Client: The target is a Nudix hydrolase domain-containing protein from the Terrabacteria group.

Target sequence: MSDEVEAVEATPSEEPFLESSGGVVYREKNGVMQVAVVQTQRGAWVLPKGAVEREEDPEAAAIREILEETGIEGEVEEDLGKIRYEVRPDLWTGFVPKVVHQYLLRTTGGNIRPDPSEHVEARWIPVADAVRLLHHANERTVMLRAEEILNRKGPEDSGE

Starting minibinder: QKPTPEEAVMALYESEDFTDFTEESALRLYKGKFSPAESKELLALFKKLRAARLAEKRGLRRR

Backbone model:
């Protein structure tokens, strides 16, 4: 999980073994685009995500997981792509490929708070700070895409 | 060494990846490594533990 998570292309001929979904939920506050990030119990700042359930589409999973982990209600606006890497859930089975669908969500309600069963903190921070704060390089790449999109939305969408 | 179904599920439950697994992916993880009877035991235990984890997650949110 920890050191092998980086942007290594999964075996191209095989479907992902684990499928999760999550993303970047944003708001505008006082002219600043802010995004929600969560902190693991080991101190790493990460994007909220969780398993795509049976017969659940990845967008619905992202909305549900962000609500469950951060308390924030949101609507999907953009597809930010996929993160692919391998994890080793135990020593007996070896590595399995994982995909995480990543979406950009506009906040529609809720109040930010962590899910303490998984995270010690959840926080709104400026998108530029999130790019630097996120622990994993592949999530920083996703945040850079989000920032690029949000910068284009600035003057035209700031009124919501 | 092959773990028992209980040992396998507990190792998964304790891993940082547990919440990334569904019933389907948990069964696939051990495909071909357990008998049909063992696989039923594994799935039943996984369902129980996953449901408990999700209930804890939702209950904490409500308080």
């Amino acid at each position: 999980m920890s050191d092998e998570v980086e942007a290594v292309e999964a075996t191209p001929s095989e479907e992902p073994f684990l499928e999760s979904s999550g993303g970047v939920v944003y708001r505008e506050k006082n002219g600043v685009m802010q995004v929600a990030v969560v902190q693991t119990q080991r101190g790493a700042w990460v994007l909220p995500k969780g398993a795509v359930e049976r017969e659940e589409d990845p967008e619905a999973a992202a909305i549900r997981e962000i609500l469950e982990e951060t308390g924030i209600e949101g609507e999907v606006e953009e597809d930010l792509g996929k993160i692919r890497y391998e994890v080793r859930p135990d020593l007996w089975t070896g590595f399995v490929p994982k995909v995480v669908h990543q979406y950009l969500l506009r906040t529609t309600g809720g109040n930010i708070r962590p899910d303490p069963s998984e995270h010690v903190e959840a926080r709104w921070i400026p998108v530029a700070d999130a790019v630097r704060l996120l622990h994993h390089a592949n999530e920083r790449t996703v945040m850079l895409r989000a920032e690029e999109i949000l910068n284009r939305k600035g003057p035209e969408d700031s009124g919501e | 060494q092959k773990p028992t179904p209980e040992e396998a599920v507990m190792a998964l439950y304790e891993s940082e990846d547990f919440t990334d697994f569904t019933e389907e992916s948990a069964l696939r993880l051990y495909k071909g490594k357990f008998s049909p009877a063992e696989s039923k035991e594994l799935l039943a235990l996984f369902k129980k533990l996953r449901a408990a984890r999700l209930a804890e997650k939702r209950g904490l949110r409500r308080r």

Consultant: Every structure and outcome here is a computed prediction, plausible but unconfirmed by measurement.

Client: What does p.Lys2Arg/p.Arg28Glu/p.Leu60Ala do to the binder?

Consultant: Of these, only Arg28 has a steady contact, lying against target Phe17 and hydrogen-bonding to its backbone. Predicted binding is essentially unchanged, so the start remains the working design. Glu28 keeps the packing without the hydrogen bond, and binder Arg58 loses a salt bridge; Ala60 meeting target Pro116 may compensate.

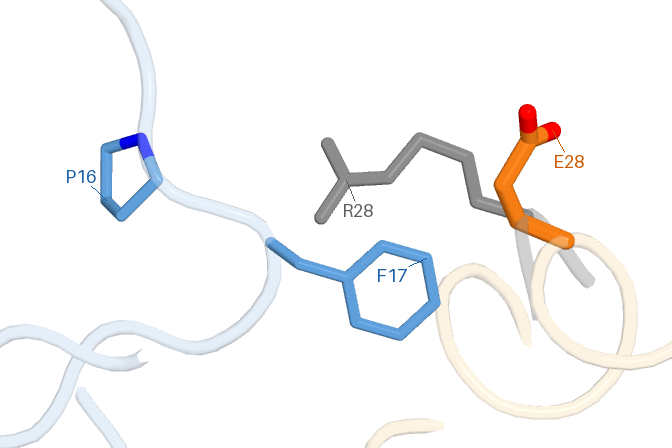
Binder swap p.Arg28Glu, old side chain gray and new orange, beside target Pro16 and Phe17 in blue. In every panel, a dashed line is a polar contact in that particular model; the text follows the consensus of the predictions, so the two can differ.

Client: And p.Asp20Met/p.Phe21Leu/p.Lys57Gly?

Consultant: Asp20 bonds with target Ser20, Lys49 and Lys98, Phe21 rests on target Leu18 and Pro89, and Lys57 pairs with a glutamate cluster. The variant comes out behind in the prediction, with no reliable placement. Removing complementary charges is a plausible cause.

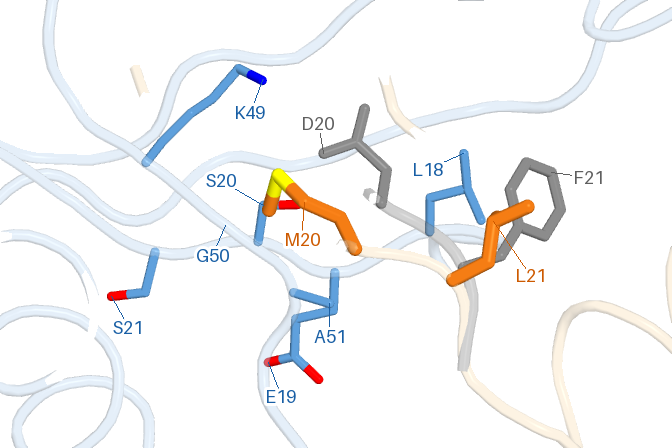
Swaps p.Asp20Met/p.Phe21Leu, overlaid on the earlier pose, near target Leu18, Ser20 and Lys49.

Client: How about p.Glu16Trp/p.Phe21Val?

Consultant: Glu16 forms a salt bridge with target Arg42, while Phe21 covers target Leu18 and Pro89. Predicted binding is reduced. The pose is uncertain, perhaps because a charge pair and some nonpolar bulk go together.

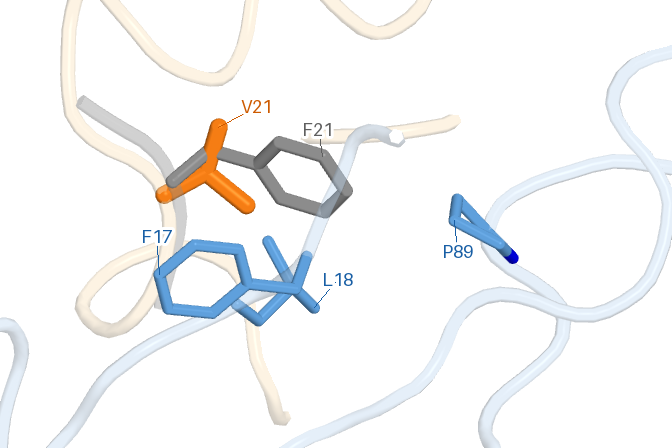
Swap p.Phe21Val near target Leu18 and Pro89.

Client: What happens with p.Ala8Ser/p.Asp17Glu/p.Phe21Leu?

Consultant: Ala8 has no steady partner, Asp17 touches target Val87, and Phe21 sits as before. The modelled interface improves, and this becomes the working design. Glu17 reaches target Leu18, Val87 and Pro89 and pairs with Lys98, so its extra length may help. Ser8 grazes target Asp90 and Trp92, and Leu21 keeps only target Leu18. No swap can be credited alone.

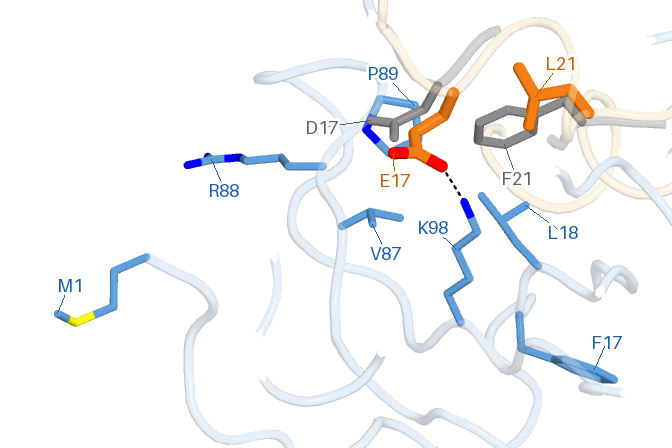
Swaps p.Asp17Glu/p.Phe21Leu among target Leu18, Val87, Pro89 and Lys98.

Client: What of p.Glu16Lys/p.Leu29Lys/p.Phe34Tyr/p.Lys57Tyr?

Consultant: Glu16, Leu29 and Phe34 meet target Arg42, Val96 and Trp92 respectively; Lys57 now only skims the target loop around Ser117. The set is predicted to be severely damaging. No dependable pose emerges, but lysine would plausibly suit neither an arginine neighbour nor a nonpolar patch.

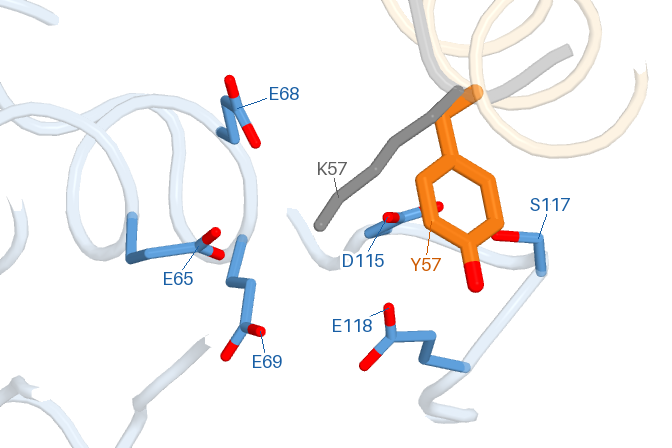
Swap p.Lys57Tyr, overlaid on the earlier pose, near target Glu68, Asp115 and Glu118.

Client: And p.Glu16Asp/p.Leu29Ile?

Consultant: Glu16 pairs with target Arg42, and Leu29 leans on target Val96. This comes out behind in the prediction. Asp16 keeps the bridge and Ile29 adds target Leu18, but the binder shifts, losing some packing on target Pro89 and Asp90. The shorter acid may pull it out of position.

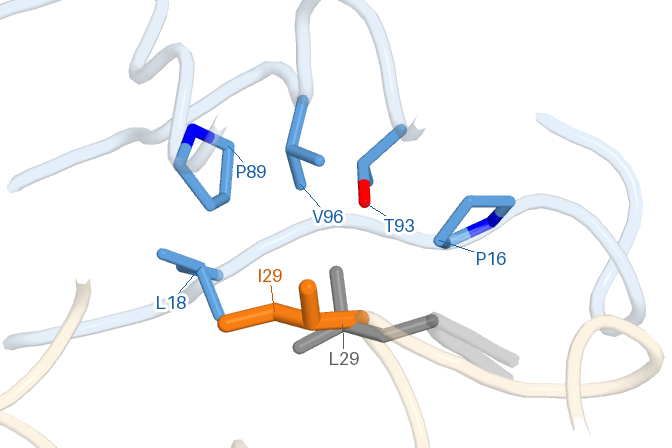
Swap p.Leu29Ile near target Leu18 and Val96.

Client: How does p.Leu12Val/p.Glu16Asp/p.Arg61His fare?

Consultant: The original residues touch target Pro89, Arg42 and Glu68, in that order. Predicted binding is reduced, and the placement is unclear. Each replacement is shorter, so lost reach is one possible reason.

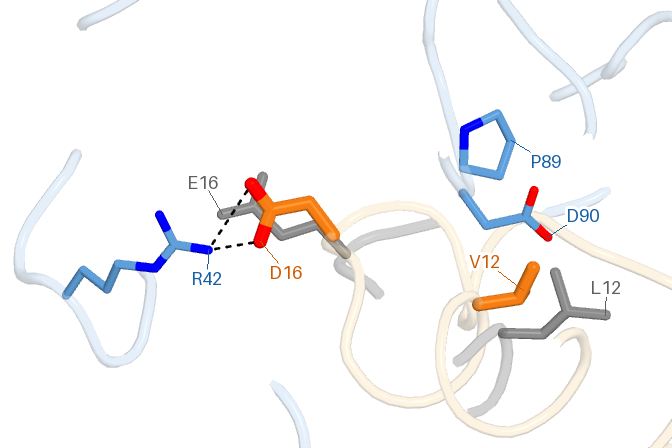
Swaps p.Leu12Val/p.Glu16Asp with target Arg42, Pro89 and Asp90.

Client: What about p.Ala11Tyr/p.Asp20Gln/p.Arg28Asn/p.Arg61Tyr?

Consultant: Asp20 bridges target Lys49 and Lys98, while Ala11, Arg28 and Arg61 lie against target Asp90, Pro16 and Glu68. The modelled interface deteriorates sharply, leaving no trustworthy pose. Neutralising Asp20 or crowding position 11 could be responsible.

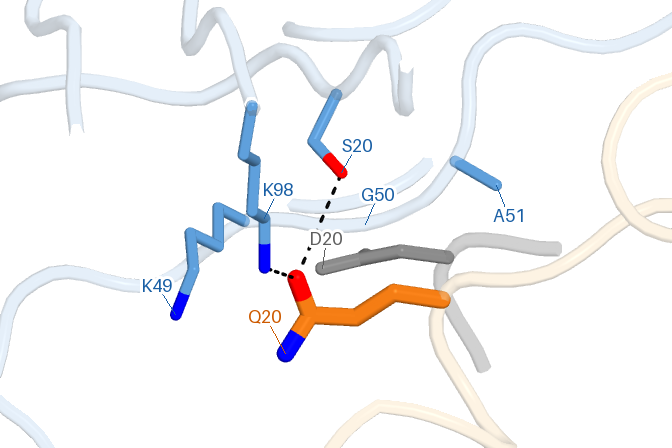
Swap p.Asp20Gln beside target Ser20, Lys49 and Lys98.

Client: And a round with p.Ser8Val/p.Lys33Asn?

Consultant: Ser8 brushes target Asp90 and Trp92; Lys33 lies along target Trp92 and Thr93. Predicted binding is greatly reduced. Without a settled pose I can only infer that serine's hydroxyl or lysine's long chain matters here.

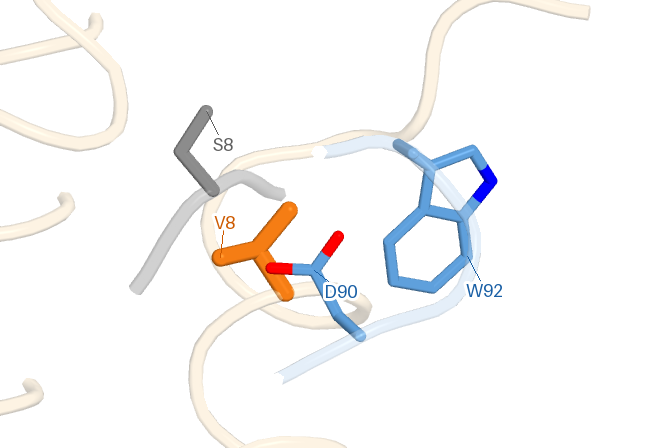
Swap p.Ser8Val beside target Asp90 and Trp92.

Client: What follows from p.Glu16Asp/p.Leu29Gln/p.Lys57Asp/p.Leu60Gln?

Consultant: Glu16 and Leu29 engage target Arg42 and Val96, while Lys57 and Leu60 lightly touch the target's Asp115 loop. The variant falls far behind in the prediction and cannot be placed reliably. Asp57 may repel that acidic loop, and Gln29 makes a nonpolar contact polar.

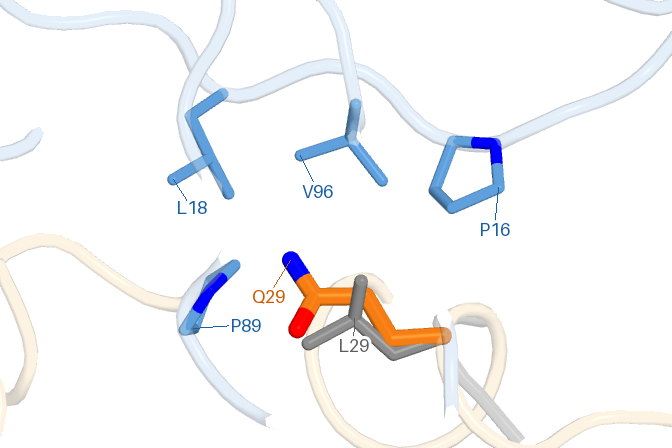
Swap p.Leu29Gln, overlaid on the earlier pose, near target Leu18 and Val96.

Client: How about p.Arg50Gly/p.Lys57Arg?

Consultant: Arg50 pairs with target Glu53, and Lys57 grazes the acidic loop. The swaps are predicted to be tolerated, with no clear gain, and are not kept. Gly50 loses the bridge, Arg57 rests on target Ser117, and binder Ser8 hydrogen-bonds to target Asp90. The bridge seems dispensable, or its loss is offset.

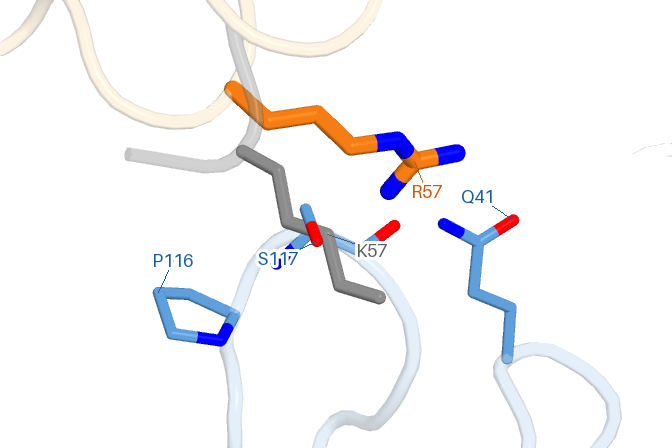
Swap p.Lys57Arg near target Pro116 and Ser117, with the old binder overlaid on the new pose.

Client: And p.Leu21Val/p.Arg28Lys/p.Tyr30Trp?

Consultant: Leu21 and Arg28 touch target Leu18 and Pro16. Tyr30 hydrogen-bonds to target Asp90 and nestles against Trp92 and Thr93. The modelled interface deteriorates, and its geometry is uncertain. Losing tyrosine's hydroxyl or shortening Leu21 might explain it.

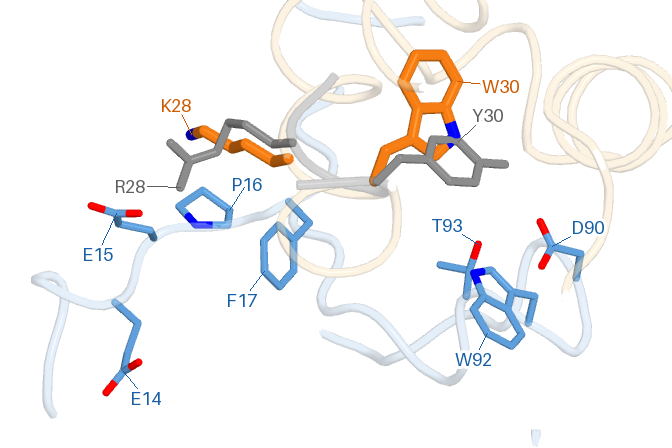
Swaps p.Arg28Lys/p.Tyr30Trp with target Pro16, Asp90 and Trp92.

Client: What does p.Ala26Val/p.Arg28Lys/p.Leu49Lys/p.Arg53His do?

Consultant: Only Arg28 has a steady partner, target Pro16. Predicted binding is improved, making this the working design. Lys28 lies on target Phe17, His53 skims target Ser117 and Glu118, and binder Ser8 gains a hydrogen bond to target Asp90. Val26 and Lys49 make no lasting target contact. These small changes don't clearly explain the gain.

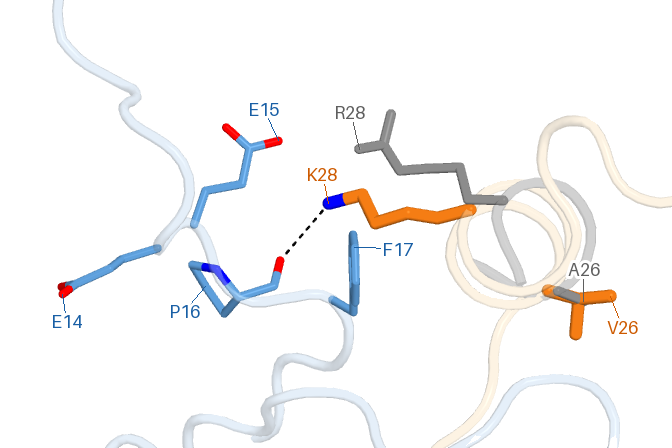
Swaps p.Arg28Lys/p.Ala26Val with target Glu15, Pro16 and Phe17.

Client: What about p.Gln1Met/p.Leu12Ala?

Consultant: Gln1 hardly reaches target Trp92, while Leu12 sits against target Pro89. The pair is predicted to be strongly damaging, with no clear pose. Alanine may be too small to cover the proline ring.

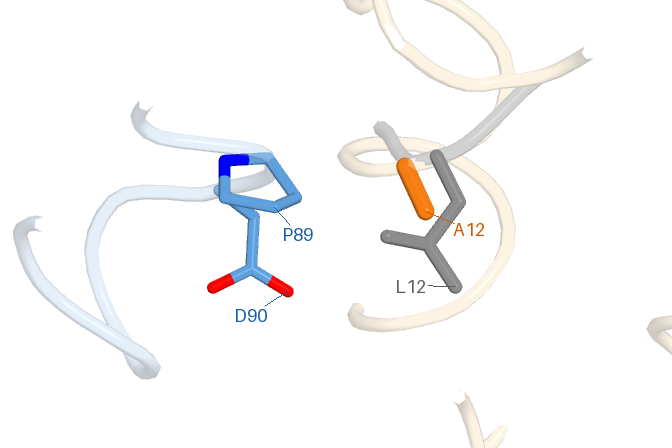
Swap p.Leu12Ala beside target Pro89 and Asp90.

Client: And p.Leu12Met/p.Glu17Val/p.Glu24Asn/p.Ser25Val?

Consultant: Leu12 and Glu17 share target Pro89, and Glu17 also bridges to target Lys98. Glu24 brushes target Arg54, and Ser25 target Phe17 and Leu18. This comes out behind in the prediction. Met12 retains its contact and both valines meet target Leu18, but added packing may not repay the lost salt bridge.

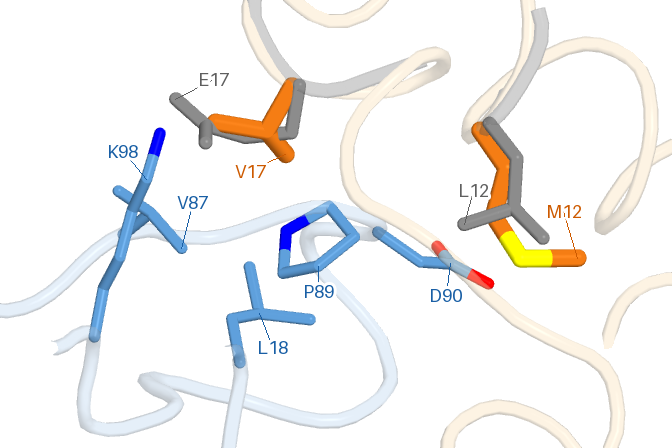
Swaps p.Glu17Val/p.Leu12Met among target Leu18, Pro89 and Lys98.

Client: How does p.Glu16Ile/p.Glu17Gln/p.Lys33Gly/p.Lys57Val fare?

Consultant: Glu16 and Glu17 pair with target Arg42 and Lys98, Lys33 covers target Trp92 and Thr93, and Lys57 now pairs with target Glu68 and Glu118. Predicted binding is sharply reduced. No convincing placement remains, probably because so much charge pairing disappears.

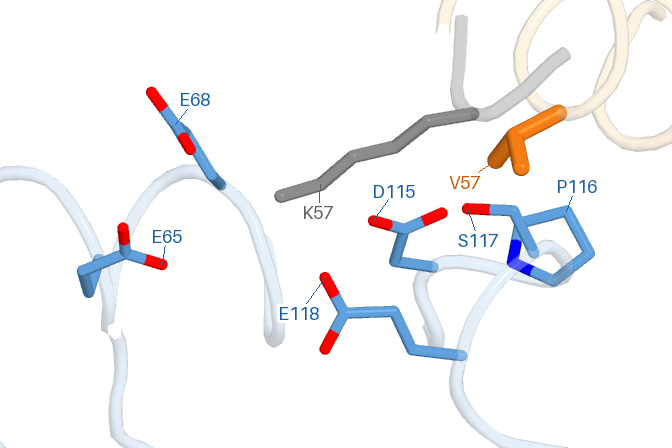
Swap p.Lys57Val, overlaid on the earlier pose, near target Glu68 and Glu118.

Client: What of p.Leu12Ile/p.Glu16Ala/p.Leu21Phe/p.Lys28Phe?

Consultant: Their current target partners are Pro89, Arg42, Leu18 and Phe17, respectively. The modelled interface deteriorates. Phe21 adds target Pro89 and Phe28 meets target Glu15 and Pro16, but Ile12 loosens and binder positions 16 and 17 lose their salt bridges. Those losses seem to outweigh the aromatic packing.

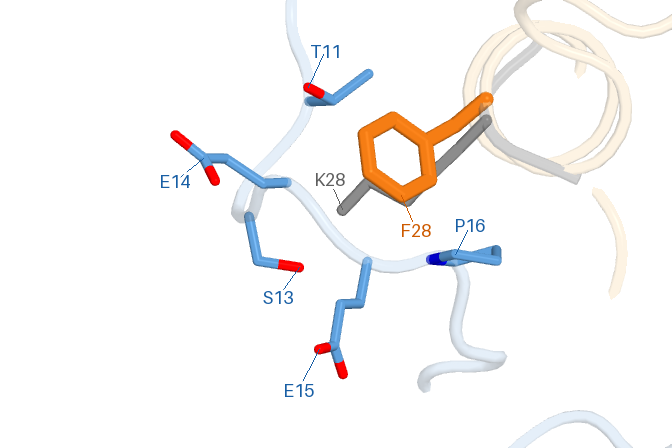
Swap p.Lys28Phe near target Glu15 and Pro16, with the old binder overlaid on the new pose.

Client: And a round with p.Leu29Ile/p.Leu43Met?

Consultant: Leu29 touches target Leu18 and Val96; Leu43 has no steady partner. The pair is predicted to be strongly advantageous and is kept. Ile29 settles on target Thr93 and Val96, while Met43 stays uninvolved at the interface. Binder Ser25 now hydrogen-bonds to target Phe17's backbone, and Lys28 pairs with target Glu15. Isoleucine's branching may seat this helix better, though Met43 could act indirectly. Ile29 fell behind earlier alongside Asp16, so context apparently matters.

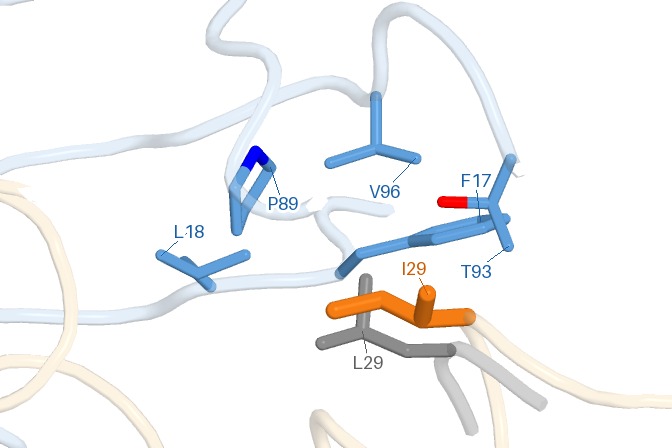
Swap p.Leu29Ile among target Phe17, Thr93 and Val96.

Client: Which design is best overall?

Consultant: That one, far ahead of the start in the prediction. It carries p.Ala8Ser/p.Asp17Glu/p.Phe21Leu/p.Ala26Val/p.Arg28Lys/p.Leu29Ile/p.Leu43Met/p.Leu49Lys/p.Arg53His.

Final sequence: QKPTPEESVMALYESEEFTDLTEESVLKIYKGKFSPAESKELMALFKKKRAAHLAEKRGLRRR

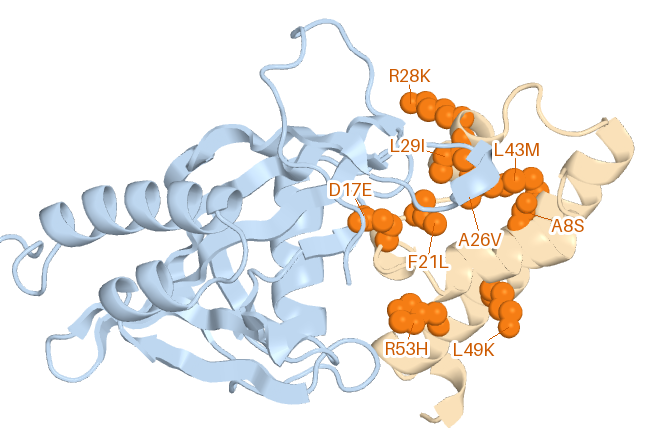
The final complex, target pale blue and binder pale orange, with side chains that differ from the start as orange spheres.

Client: What does this target want from a binder?

Consultant: The predictions favor matched charges around a snug nonpolar patch. The binder's acidic loop supplies Glu16 for target Arg42, Glu17 for target Lys98, and Asp20 for target Lys49 and Lys98. Positive side chains suit position 28, facing target Glu15, and position 57, facing the target's glutamate cluster.

For packing, they favor binder Leu12, Leu21 and Ile29 against target Pro89, Leu18 and Val96, with binder Tyr30 and Lys33 over target Trp92. Hydroxyl-bearing Ser8 and Tyr30 suit target Asp90, and Ser25 suits the backbone of target Phe17.

They disfavor removing the loop's negative charges, shortening Glu16 or Leu12, making position 29 polar, or taking the positive charge from position 57. Since every round combines swaps, each preference remains an inference.